# Redesigning a Minibinder Against uS15c

The target is the small ribosomal subunit protein uS15c. No binding has been measured for anything described here: the structures and the outcomes alike are computed predictions.

Target sequence: MIKNLSVRPSLIPREQRGSVESQVCYLTGRIKRLTEHLDLHGRDYSSQRGLWKIVGKRKRLLIYLFKKDRLRYKSLIGQLDMRGPR

Starting binder sequence: QIPFYLVFFDILDDVFDEAIEEVEDEEEKKKLTKEFFKFEKEAEEYAFKYGSSPEEFFKYFEKLSKQYSKNSEFLKKVFEKVRDKFLKEFNQ

Predicted structure:
Amino acid sequence: MIKNLSVRPSLIPREQRGSVESQVCYLTGRIKRLTEHLDLHGRDYSSQRGLWKIVGKRKRLLIYLFKKDRLRYKSLIGQLDMRGPR
Amino acid sequence: QIPFYLVFFDILDDVFDEAIEEVEDEEEKKKLTKEFFKFEKEAEEYAFKYGSSPEEFFKYFEKLSKQYSKNSEFLKKVFEKVRDKFLKEFNQ
Repeated sequence: MIKNLSVRPSLIPREQRGSVESQVCYLTGRIKRLTEHLDLHGRDYSSQRGLWKIVGKRKRLLIYLFKKDRLRYKSLIGQLDMRGPR
Repeated sequence: QIPFYLVFFDILDDVFDEAIEEVEDEEEKKKLTKEFFKFEKEAEEYAFKYGSSPEEFFKYFEKLSKQYSKNSEFLKKVFEKVRDKFLKEFNQ
């Protein structure tokens, strides 16, 4: 697919600014979809790298939230458990 | 306050992803991606430690990137582009 999905680093979507929680939830959805894709296409290295990247982004946001506001972190982690496939 | 390292690592990932698309050999791709991931993890640990000091982090980035560049012209070019883009985002 020829696409405009790639976003230049300096063009971060401003609609994602609402909260760290919103960004983490968005990334969690992407992680779920990409994980399901890799279950079907296990040798898709491009998708595997993509998964590693967005997992890393989510980790960095979670570490920031943990240091900034422990209560928001705990609430978000509870929400993430409800979103897991299990 | 948005931590500077969120911007830095977004730039780093995007530059690497753009550059690695030009590598045709899958075994070289895997090797370079593994080295890049190792660099990224080391840089993350430092950024978390010095999250409020972009200047100290940038000094560390320069040192660490030189270490990884000794054996990889590919990564050298990646880090040069990252430096250029990061400085534009923070100084301009």

## 1. Tyr5→Leu, Phe48→Tyr and Glu89→Gln

The model says that Tyr5→Leu, Phe48→Tyr and Glu89→Gln together weaken the interface with the target. In the starting binder, Tyr5 on helix 1 only grazes the target's Arg60 and Tyr64. Phe48 on helix 2 does more, covering target Arg60 and Ile63 while its backbone hydrogen-bonds to Lys67. Glu89, on helix 4, has no steady contact. The mutant has no reliable predicted placement, so its new contacts are unknown. Tyrosine adds a polar hydroxyl to a greasy position, which may be unwelcome beside Ile63. The starting design stays the best design so far.

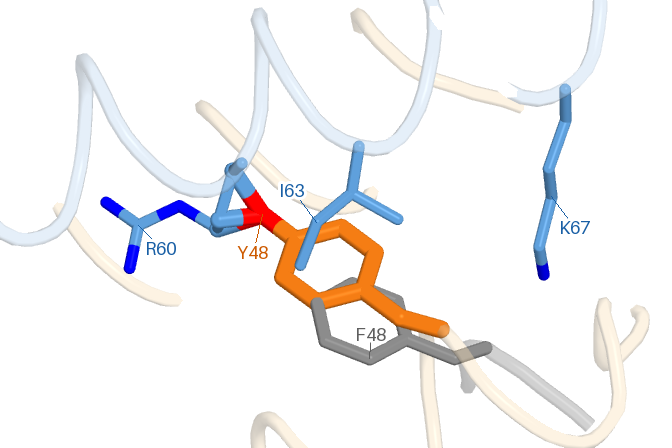
Close-up of Phe48→Tyr, with the old side chain in gray, the new one in orange and the target's Arg60, Ile63 and Lys67 in blue. The close-ups each come from a single predicted structure, whose polar contacts are dashed; the description keeps to bonds found in a majority of the models.

## 2. Asp10→Trp, Lys29→Met and Glu89→His

Given Asp10→Trp, Lys29→Met and Glu89→His, the model expects diminished binding. Asp10 sits on helix 1 and forms a salt bridge with the target's Lys57. Lys29 and Glu89 make no steady contact. The model cannot place this mutant with confidence either, but tryptophan carries no charge and so cannot replace the salt bridge. That loss is a likely contributor, though the three replacements are not separated. The mutant is set aside.

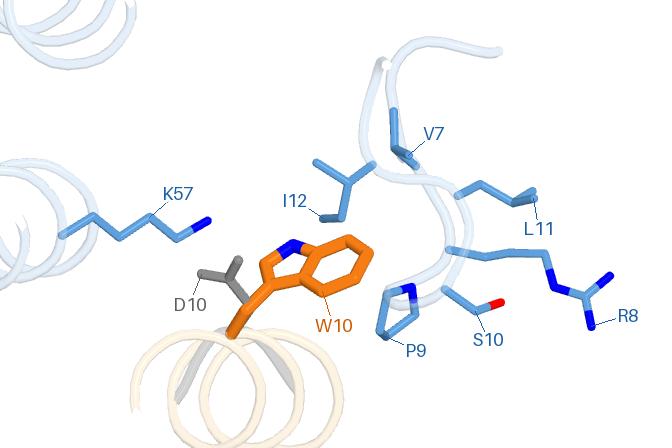
Close-up of Asp10→Trp, laid onto the earlier design's pose, with target residues Val7 to Ile12 and Lys57.

## 3. Glu44→Gln and Glu89→Asn

If the binder takes on Glu44→Gln and Glu89→Asn, its engagement with the target will likely be impaired. Glu44, on helix 2, lies against the target's Arg60 and forms a salt bridge with it; Glu89 still touches nothing steadily. Glutamine is similar in size and polar but uncharged, so it cannot keep the salt bridge. That may be the cost, but without a dependable pose it remains a guess. The best design so far is unchanged.

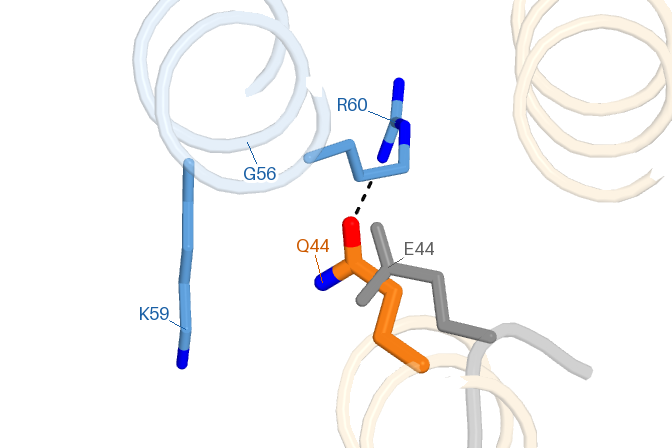
Close-up of Glu44→Gln, with the target's Gly56, Lys59 and Arg60.

## 4. Pro3→Tyr

The model says that Pro3→Tyr weakens the interface with the target. This is a single replacement, so the predicted loss belongs to it alone. Pro3 lies in the loop before helix 1 and rests against the target's Tyr64. Tyrosine could in principle offer that ring an aromatic partner, yet no trustworthy placement emerges. Its much larger side chain may simply not fit where proline does. Pro3 stays.

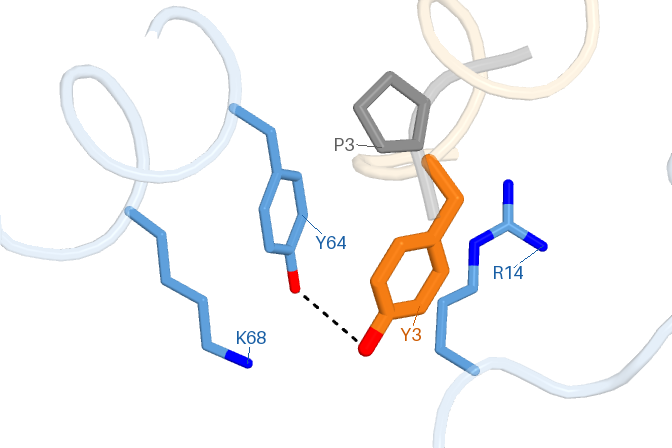
Close-up of Pro3→Tyr, with the target's Arg14, Tyr64 and Lys68.

## 5. Tyr5→Arg, Phe9→Met and Asp13→Glu

Given Tyr5→Arg, Phe9→Met and Asp13→Glu, the model expects diminished binding. All three positions are on helix 1. Tyr5 brushes target Arg60 and Tyr64, Phe9 lies on Arg60, and Asp13 forms salt bridges with Arg49 and Arg60 while leaning on Lys53. The new contacts cannot be read, because the pose is uncertain. Glutamate at least keeps the charge of aspartate, whereas arginine at position 5 brings a positive charge towards the target's own Arg60, a plausible source of repulsion. None of the three is kept.

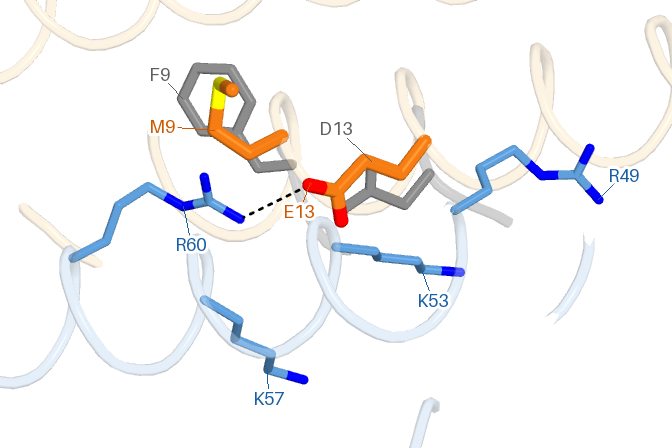
Close-up of Asp13→Glu and Phe9→Met, with the target's Arg49, Lys53, Lys57 and Arg60.

## 6. Leu6→Phe, Phe9→Glu and Phe16→Val

If the binder takes on Leu6→Phe, Phe9→Glu and Phe16→Val, its engagement with the target will likely be impaired. These helix 1 residues supply nonpolar contact: Leu6 against target Arg60 and Leu61, Phe9 against Arg60, and Phe16 against Arg49. The mutant's pose is not settled. Glutamate at position 9 has the right charge for Arg60, so the result hints that charge alone does not make up for disturbing this nonpolar surface. Which replacement hurts most is unknown, and the best design so far remains the starting one.

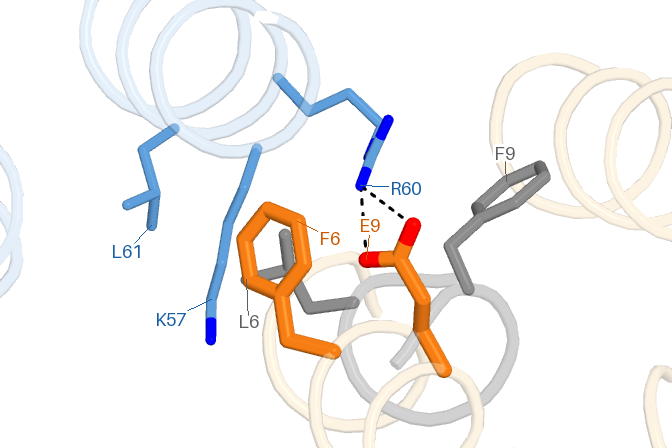
Close-up of Leu6→Phe and Phe9→Glu, with the target's Lys57, Arg60 and Leu61.

## 7. Asp13→Asn and Lys30→Glu

The model says that Asp13→Asn and Lys30→Glu together strengthen the interface with the target. Asn13 gives up the salt bridges to the target's Arg49 and Arg60, but hydrogen-bonds to Arg49 and still packs against Lys53. On helix 2, Lys30 loses its faint touch on Tyr45, and Glu30 finds no steady contact. The pose shifts, bringing binder Lys29 onto Tyr45 and giving Glu44 a salt bridge with Lys59. Replacing a positive charge with a negative one probably suits so basic a target surface, but the pair cannot be untangled. Both replacements are carried forward.

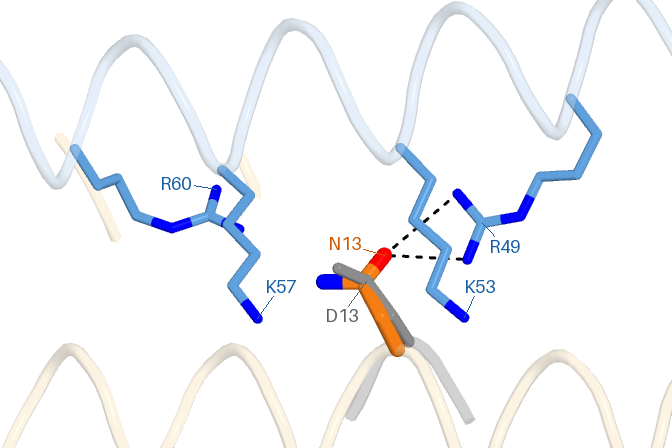
Close-up of Asp13→Asn, with the target's Arg49, Lys53, Lys57 and Arg60.

## 8. Ile2→Pro, Phe48→Glu and Gly51→Ser

Given Ile2→Pro, Phe48→Glu and Gly51→Ser, the model expects diminished binding. Ile2, in the first loop, loses a slight touch on the target's Tyr64. Glu48 still meets Ile63, but the packing on Arg60 and the backbone hydrogen bond to Lys67 are gone. Ser51, in the loop after helix 2, newly hydrogen-bonds to Lys67. As the pose shifts, Glu30 gains Tyr45 and Glu40 gains Arg49, while Asp14 loses its salt bridge with Lys53. The contacts lost at position 48 and by Asp14 may outweigh the gains. The mutant is not adopted.

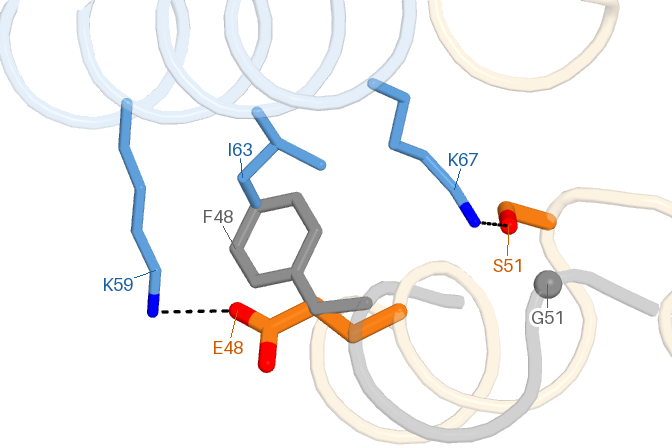
Close-up of Phe48→Glu and Gly51→Ser, with the old binder laid onto the new pose and the target's Lys59, Ile63 and Lys67.

## 9. Phe37→His, Tyr46→Leu and Gly51→Ser

If the binder takes on Phe37→His, Tyr46→Leu and Gly51→Ser, its engagement with the target will likely be preserved, at about the same level. His37, on helix 2, packs against the target's Trp52, which Phe37 does not reach. Position 46 has no steady contact before or after, and Ser51 hydrogen-bonds to Lys67. In the shifted pose, Thr33 and Phe36 pack on Arg49, but Asp14 loses Lys53 and Lys29 leaves Tyr45. Gains and losses plausibly cancel. The best design so far is still the mutant with Asn13 and Glu30.

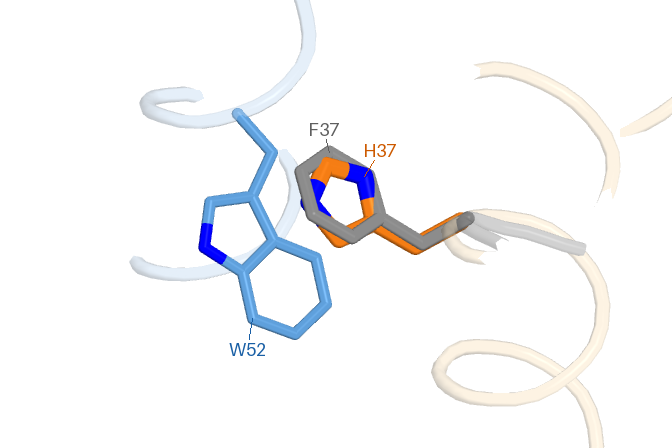
Close-up of Phe37→His, with the old binder laid onto the new pose and the target's Trp52.

## 10. Glu28→Leu, Thr33→Ile and Phe37→His

The model says that Glu28→Leu, Thr33→Ile and Phe37→His together strengthen the interface with the target. All three are on helix 2. Position 28 makes no steady contact either way. Thr33 hydrogen-bonds to the target's Tyr45 and packs on Tyr45 and Trp52; Ile33 drops the hydrogen bond and packs on Arg49 and Trp52. His37 also packs on Trp52. Elsewhere, Glu30 now hydrogen-bonds to Tyr45, and Asn13 adds a backbone hydrogen bond to Arg49. More nonpolar surface at position 33 probably suits Trp52, but credit belongs to the set. All three are carried forward.

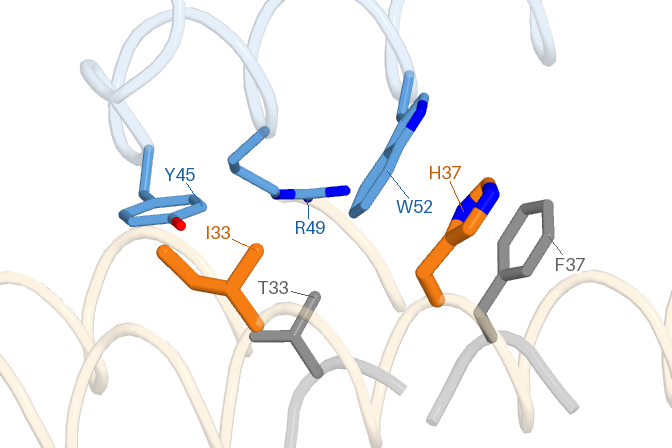
Close-up of Thr33→Ile and Phe37→His, with the target's Tyr45, Arg49 and Trp52.

## 11. Leu6→Gln and Asn13→Tyr

Given Leu6→Gln and Asn13→Tyr, the model expects binding to be greatly diminished. Gln6 is not idle: its side chain hydrogen-bonds to the backbone of the target's Lys57 and to Arg60, and it packs on Lys57 and Leu61. Tyr13 keeps only the packing on Lys53, losing both hydrogen bonds to Arg49. The pose shifts, Asp17 loses its salt bridge with Lys53, and Glu30 loses Tyr45, although Glu21 gains a salt bridge with Arg49. The lost polar contacts probably matter, but the two replacements share the blame. Leu6 and Asn13 stay.

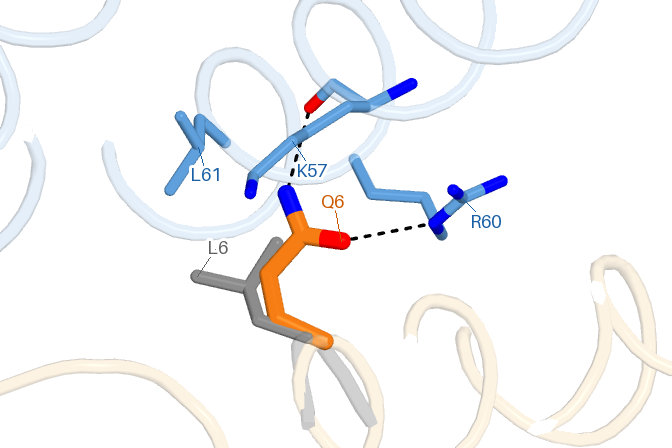
Close-up of Leu6→Gln, with the old binder laid onto the new pose and the target's Lys57, Arg60 and Leu61.

## 12. Phe9→Lys, Phe16→Glu and Phe36→His

If the binder takes on Phe9→Lys, Phe16→Glu and Phe36→His, its engagement with the target will likely be severely impaired. Phe9 packs on the target's Arg60, while Phe16 on helix 1 and Phe36 on helix 2 both pack on Arg49. Three aromatic contacts are therefore altered at once, and the model finds no dependable pose. Lysine at position 9 also points a positive charge at Arg60, which should be unfavorable. The individual shares cannot be assigned, and all three phenylalanines remain.

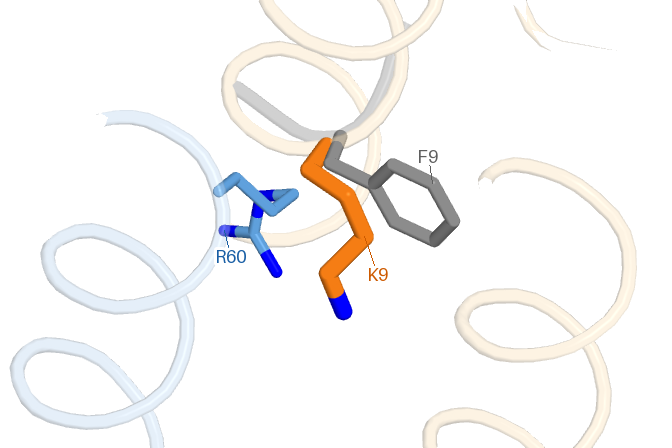
Close-up of Phe9→Lys, laid onto the earlier design's pose, with the target's Arg60.

## 13. Asp17→Thr, Lys34→Arg and Phe48→Tyr

The model says that Asp17→Thr, Lys34→Arg and Phe48→Tyr together greatly weaken the interface with the target. Asp17, on helix 1, forms salt bridges with target Arg49 and Lys53. Lys34 packs on Trp52, and Phe48 covers Lys59, Arg60 and Ile63 while its backbone hydrogen-bonds to Lys67. The pose is again unresolved. Threonine has no charge, so the loss of two salt bridges is a reasonable suspect; Lys34→Arg at least preserves charge. The best design so far is unchanged.

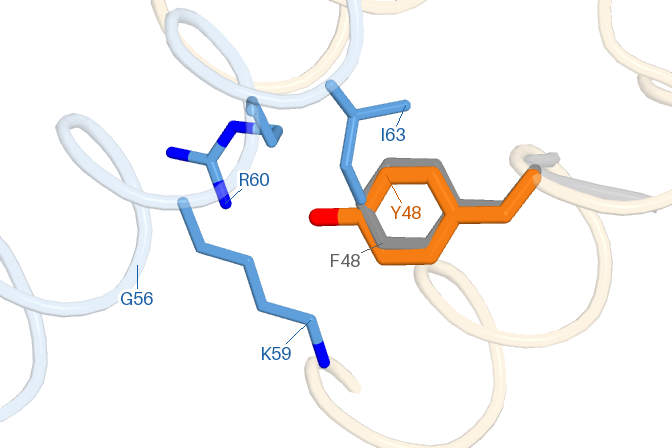
Close-up of Phe48→Tyr, laid onto the earlier design's pose, with the target's Gly56, Lys59, Arg60 and Ile63.

## 14. Pro3→Glu, Glu44→Gln and Phe48→Ile

Given Pro3→Glu, Glu44→Gln and Phe48→Ile, the model expects diminished binding. Glu3 hardly meets the target's Tyr64, which Pro3 packs against. Gln44 keeps Arg60 through packing and a hydrogen bond, but loses the salt bridges to Lys59 and Arg60. Ile48 retains only Ile63. With the pose shifted, Gln1 and Asp14 lose their bonds to Tyr64 and Lys53, and a new salt bridge from Glu45 to Lys59 seems not to compensate. Contact shrinks at all three positions, which fits the result without singling one out. None is kept.

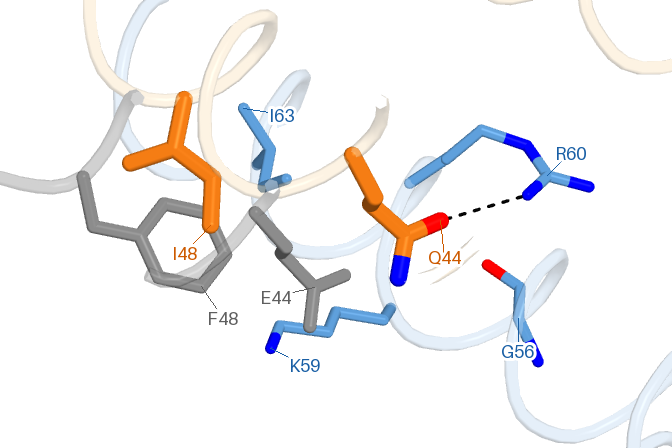
Close-up of Glu44→Gln and Phe48→Ile, with the target's Gly56, Lys59, Arg60 and Ile63.

## 15. Leu6→His, Asn13→Gly and Phe16→Trp

If the binder takes on Leu6→His, Asn13→Gly and Phe16→Trp, its engagement with the target will likely be severely impaired. Leu6 packs on target Arg60 and Leu61, Asn13 hydrogen-bonds to Arg49 and packs on Lys53, and Phe16 packs on Arg49. No firm pose is predicted. Glycine has no side chain with which to replace asparagine's contacts, a probable part of the loss. Tryptophan keeps an aromatic ring at position 16, but its own effect is hidden in the group. The mutant is dropped.

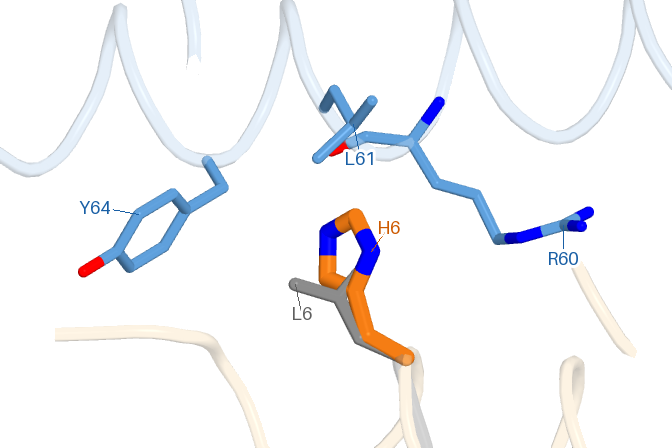
Close-up of Leu6→His, laid onto the earlier design's pose, with the target's Arg60, Leu61 and Tyr64.

## 16. His37→Met

The model says that His37→Met weakens the interface with the target. Nothing else changes in sequence, so the effect is this replacement's own. Both side chains pack on the target's Trp52, though the pose shifts. The listed contacts therefore do not explain the loss; perhaps histidine's aromatic, polar ring suits tryptophan better than methionine's flexible chain. His37 stays in the best design so far.

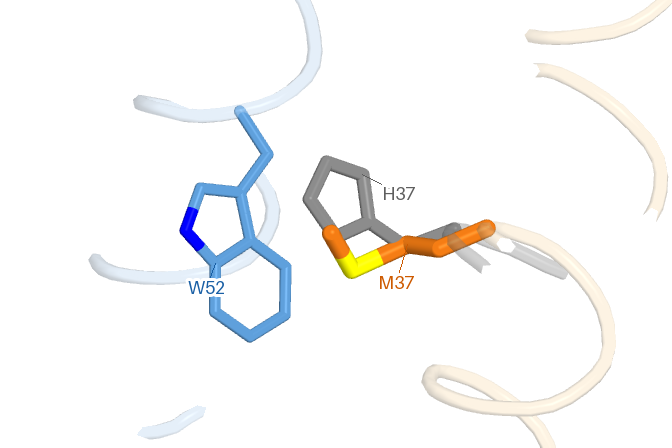
Close-up of His37→Met, with the target's Trp52.

## 17. Gly51→Ser

Given Gly51→Ser, the model expects improved binding. This too is a lone replacement, in the loop after helix 2. Gly51 has no steady contact, and Ser51 makes only a faint one with the target's Lys67. The pose also shifts: Asp10 gains a hydrogen bond to Gln16, and Ile33 now packs on Tyr45. The benefit may come more from this resettling than from serine's own slight touch. Ser51 is carried forward.

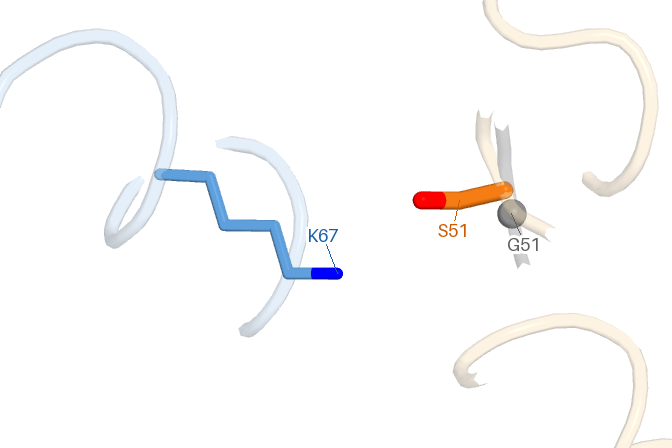
Close-up of Gly51→Ser, with the old binder laid onto the new pose and the target's Lys67.

## 18. Glu40→Asp, Glu44→Thr and Phe48→Glu

If the binder takes on Glu40→Asp, Glu44→Thr and Phe48→Glu, its engagement with the target will likely be enhanced. Asp40 keeps the salt bridge with the target's Arg60. Thr44 loses the salt bridges to Lys59 and Arg60, but packs on both and hydrogen-bonds to Arg60. Glu48 gives up Lys59 and Arg60, still packs on Ile63, and hydrogen-bonds to Lys67 through its backbone. A negative charge at position 48 may suit the basic surroundings, though no salt bridge appears there. The three replacements are carried forward together, their separate effects unknown.

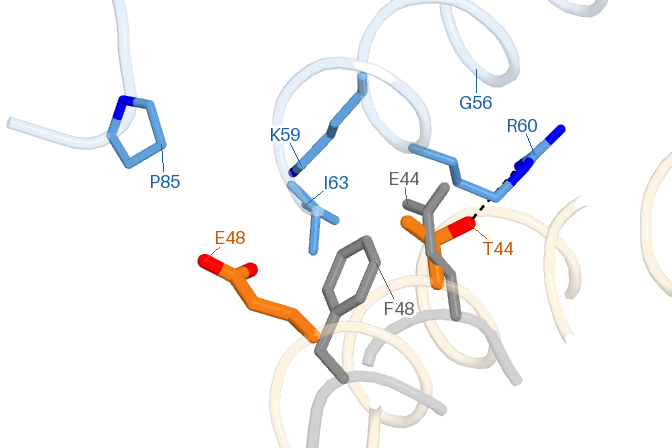
Close-up of Glu44→Thr and Phe48→Glu, with the target's Gly56, Lys59, Arg60, Ile63 and Pro85.

## 19. Pro54→Ala and Glu55→Gly

The model says that Pro54→Ala and Glu55→Gly leave the interface with the target intact, with binding about the same. Both positions are on helix 3, and neither has a steady target contact before or after. Their distance from the interface probably explains the flat result. With no predicted gain, neither is adopted.

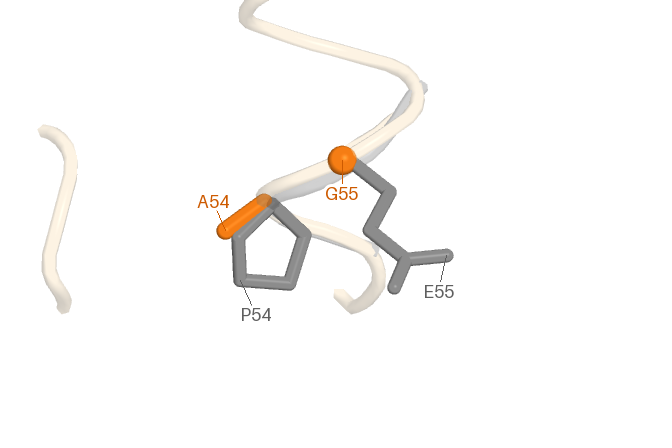
Close-up of Glu55→Gly and Pro54→Ala, with the old binder laid onto the new pose and no target residue close enough to be drawn.

## The final design

The best design overall is the mutant from section 18, which carries every replacement kept along the way. It is predicted to bind far better than the starting design, and the model places it with confidence.

Final binder sequence: QIPFYLVFFDILNDVFDEAIEEVEDEELKEKLIKEFHKFDKEATEYAEKYSSSPEEFFKYFEKLSKQYSKNSEFLKKVFEKVRDKFLKEFNQ

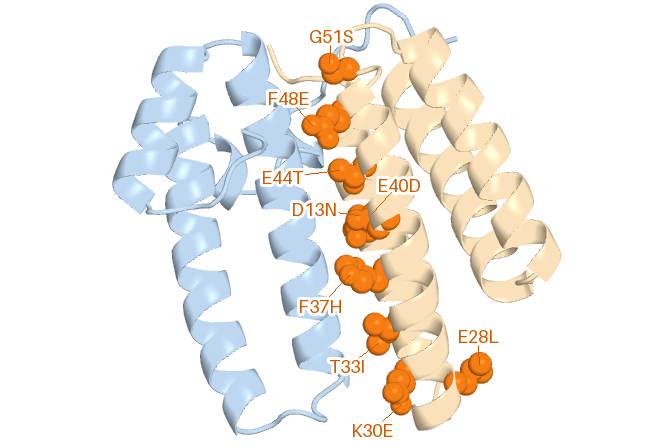
The whole final complex, with the target in pale blue, the binder in pale orange and the side chains that differ from the start as orange spheres.

## What this target wants from a binder

The target offers a basic helical surface, rich in arginine and lysine, with Tyr45, Trp52, Leu61, Ile63 and Tyr64 as less polar footholds. The predictions favor a binder that answers both features.

On helix 1, acids at positions 10, 14 and 17 pair with target Lys57, Lys53 and Arg49. Replacing Asp10 or Asp17 with an uncharged residue appears only in losing groups; Asp14 is never varied. Between the acids, Leu6, Phe9 and Phe16 supply nonpolar contact, and every group that alters them loses. Position 13 favors asparagine, which holds Arg49 and Lys53, though it is never tested alone.

On helix 2, the predictions favor Glu30 and Ile33 near Tyr45 and Trp52, an acid at position 40 for Arg60, and histidine at 37, where methionine alone is worse. Position 44 does not strictly need a charge: threonine is in a winning group, while glutamine is in two losing ones. Position 48 depends on its companions, since glutamate appears in both a losing and a winning group; tyrosine and isoleucine appear only in losing ones. In the loops, keep Pro3 against Tyr64, where tyrosine alone is worse, and favor Ser51 near Lys67.

What to avoid is added positive charge facing Arg60, lost acids opposite the lysines and arginines, and disruption of the nonpolar face of helix 1. Positions 54 and 55, away from the interface, offer little to gain.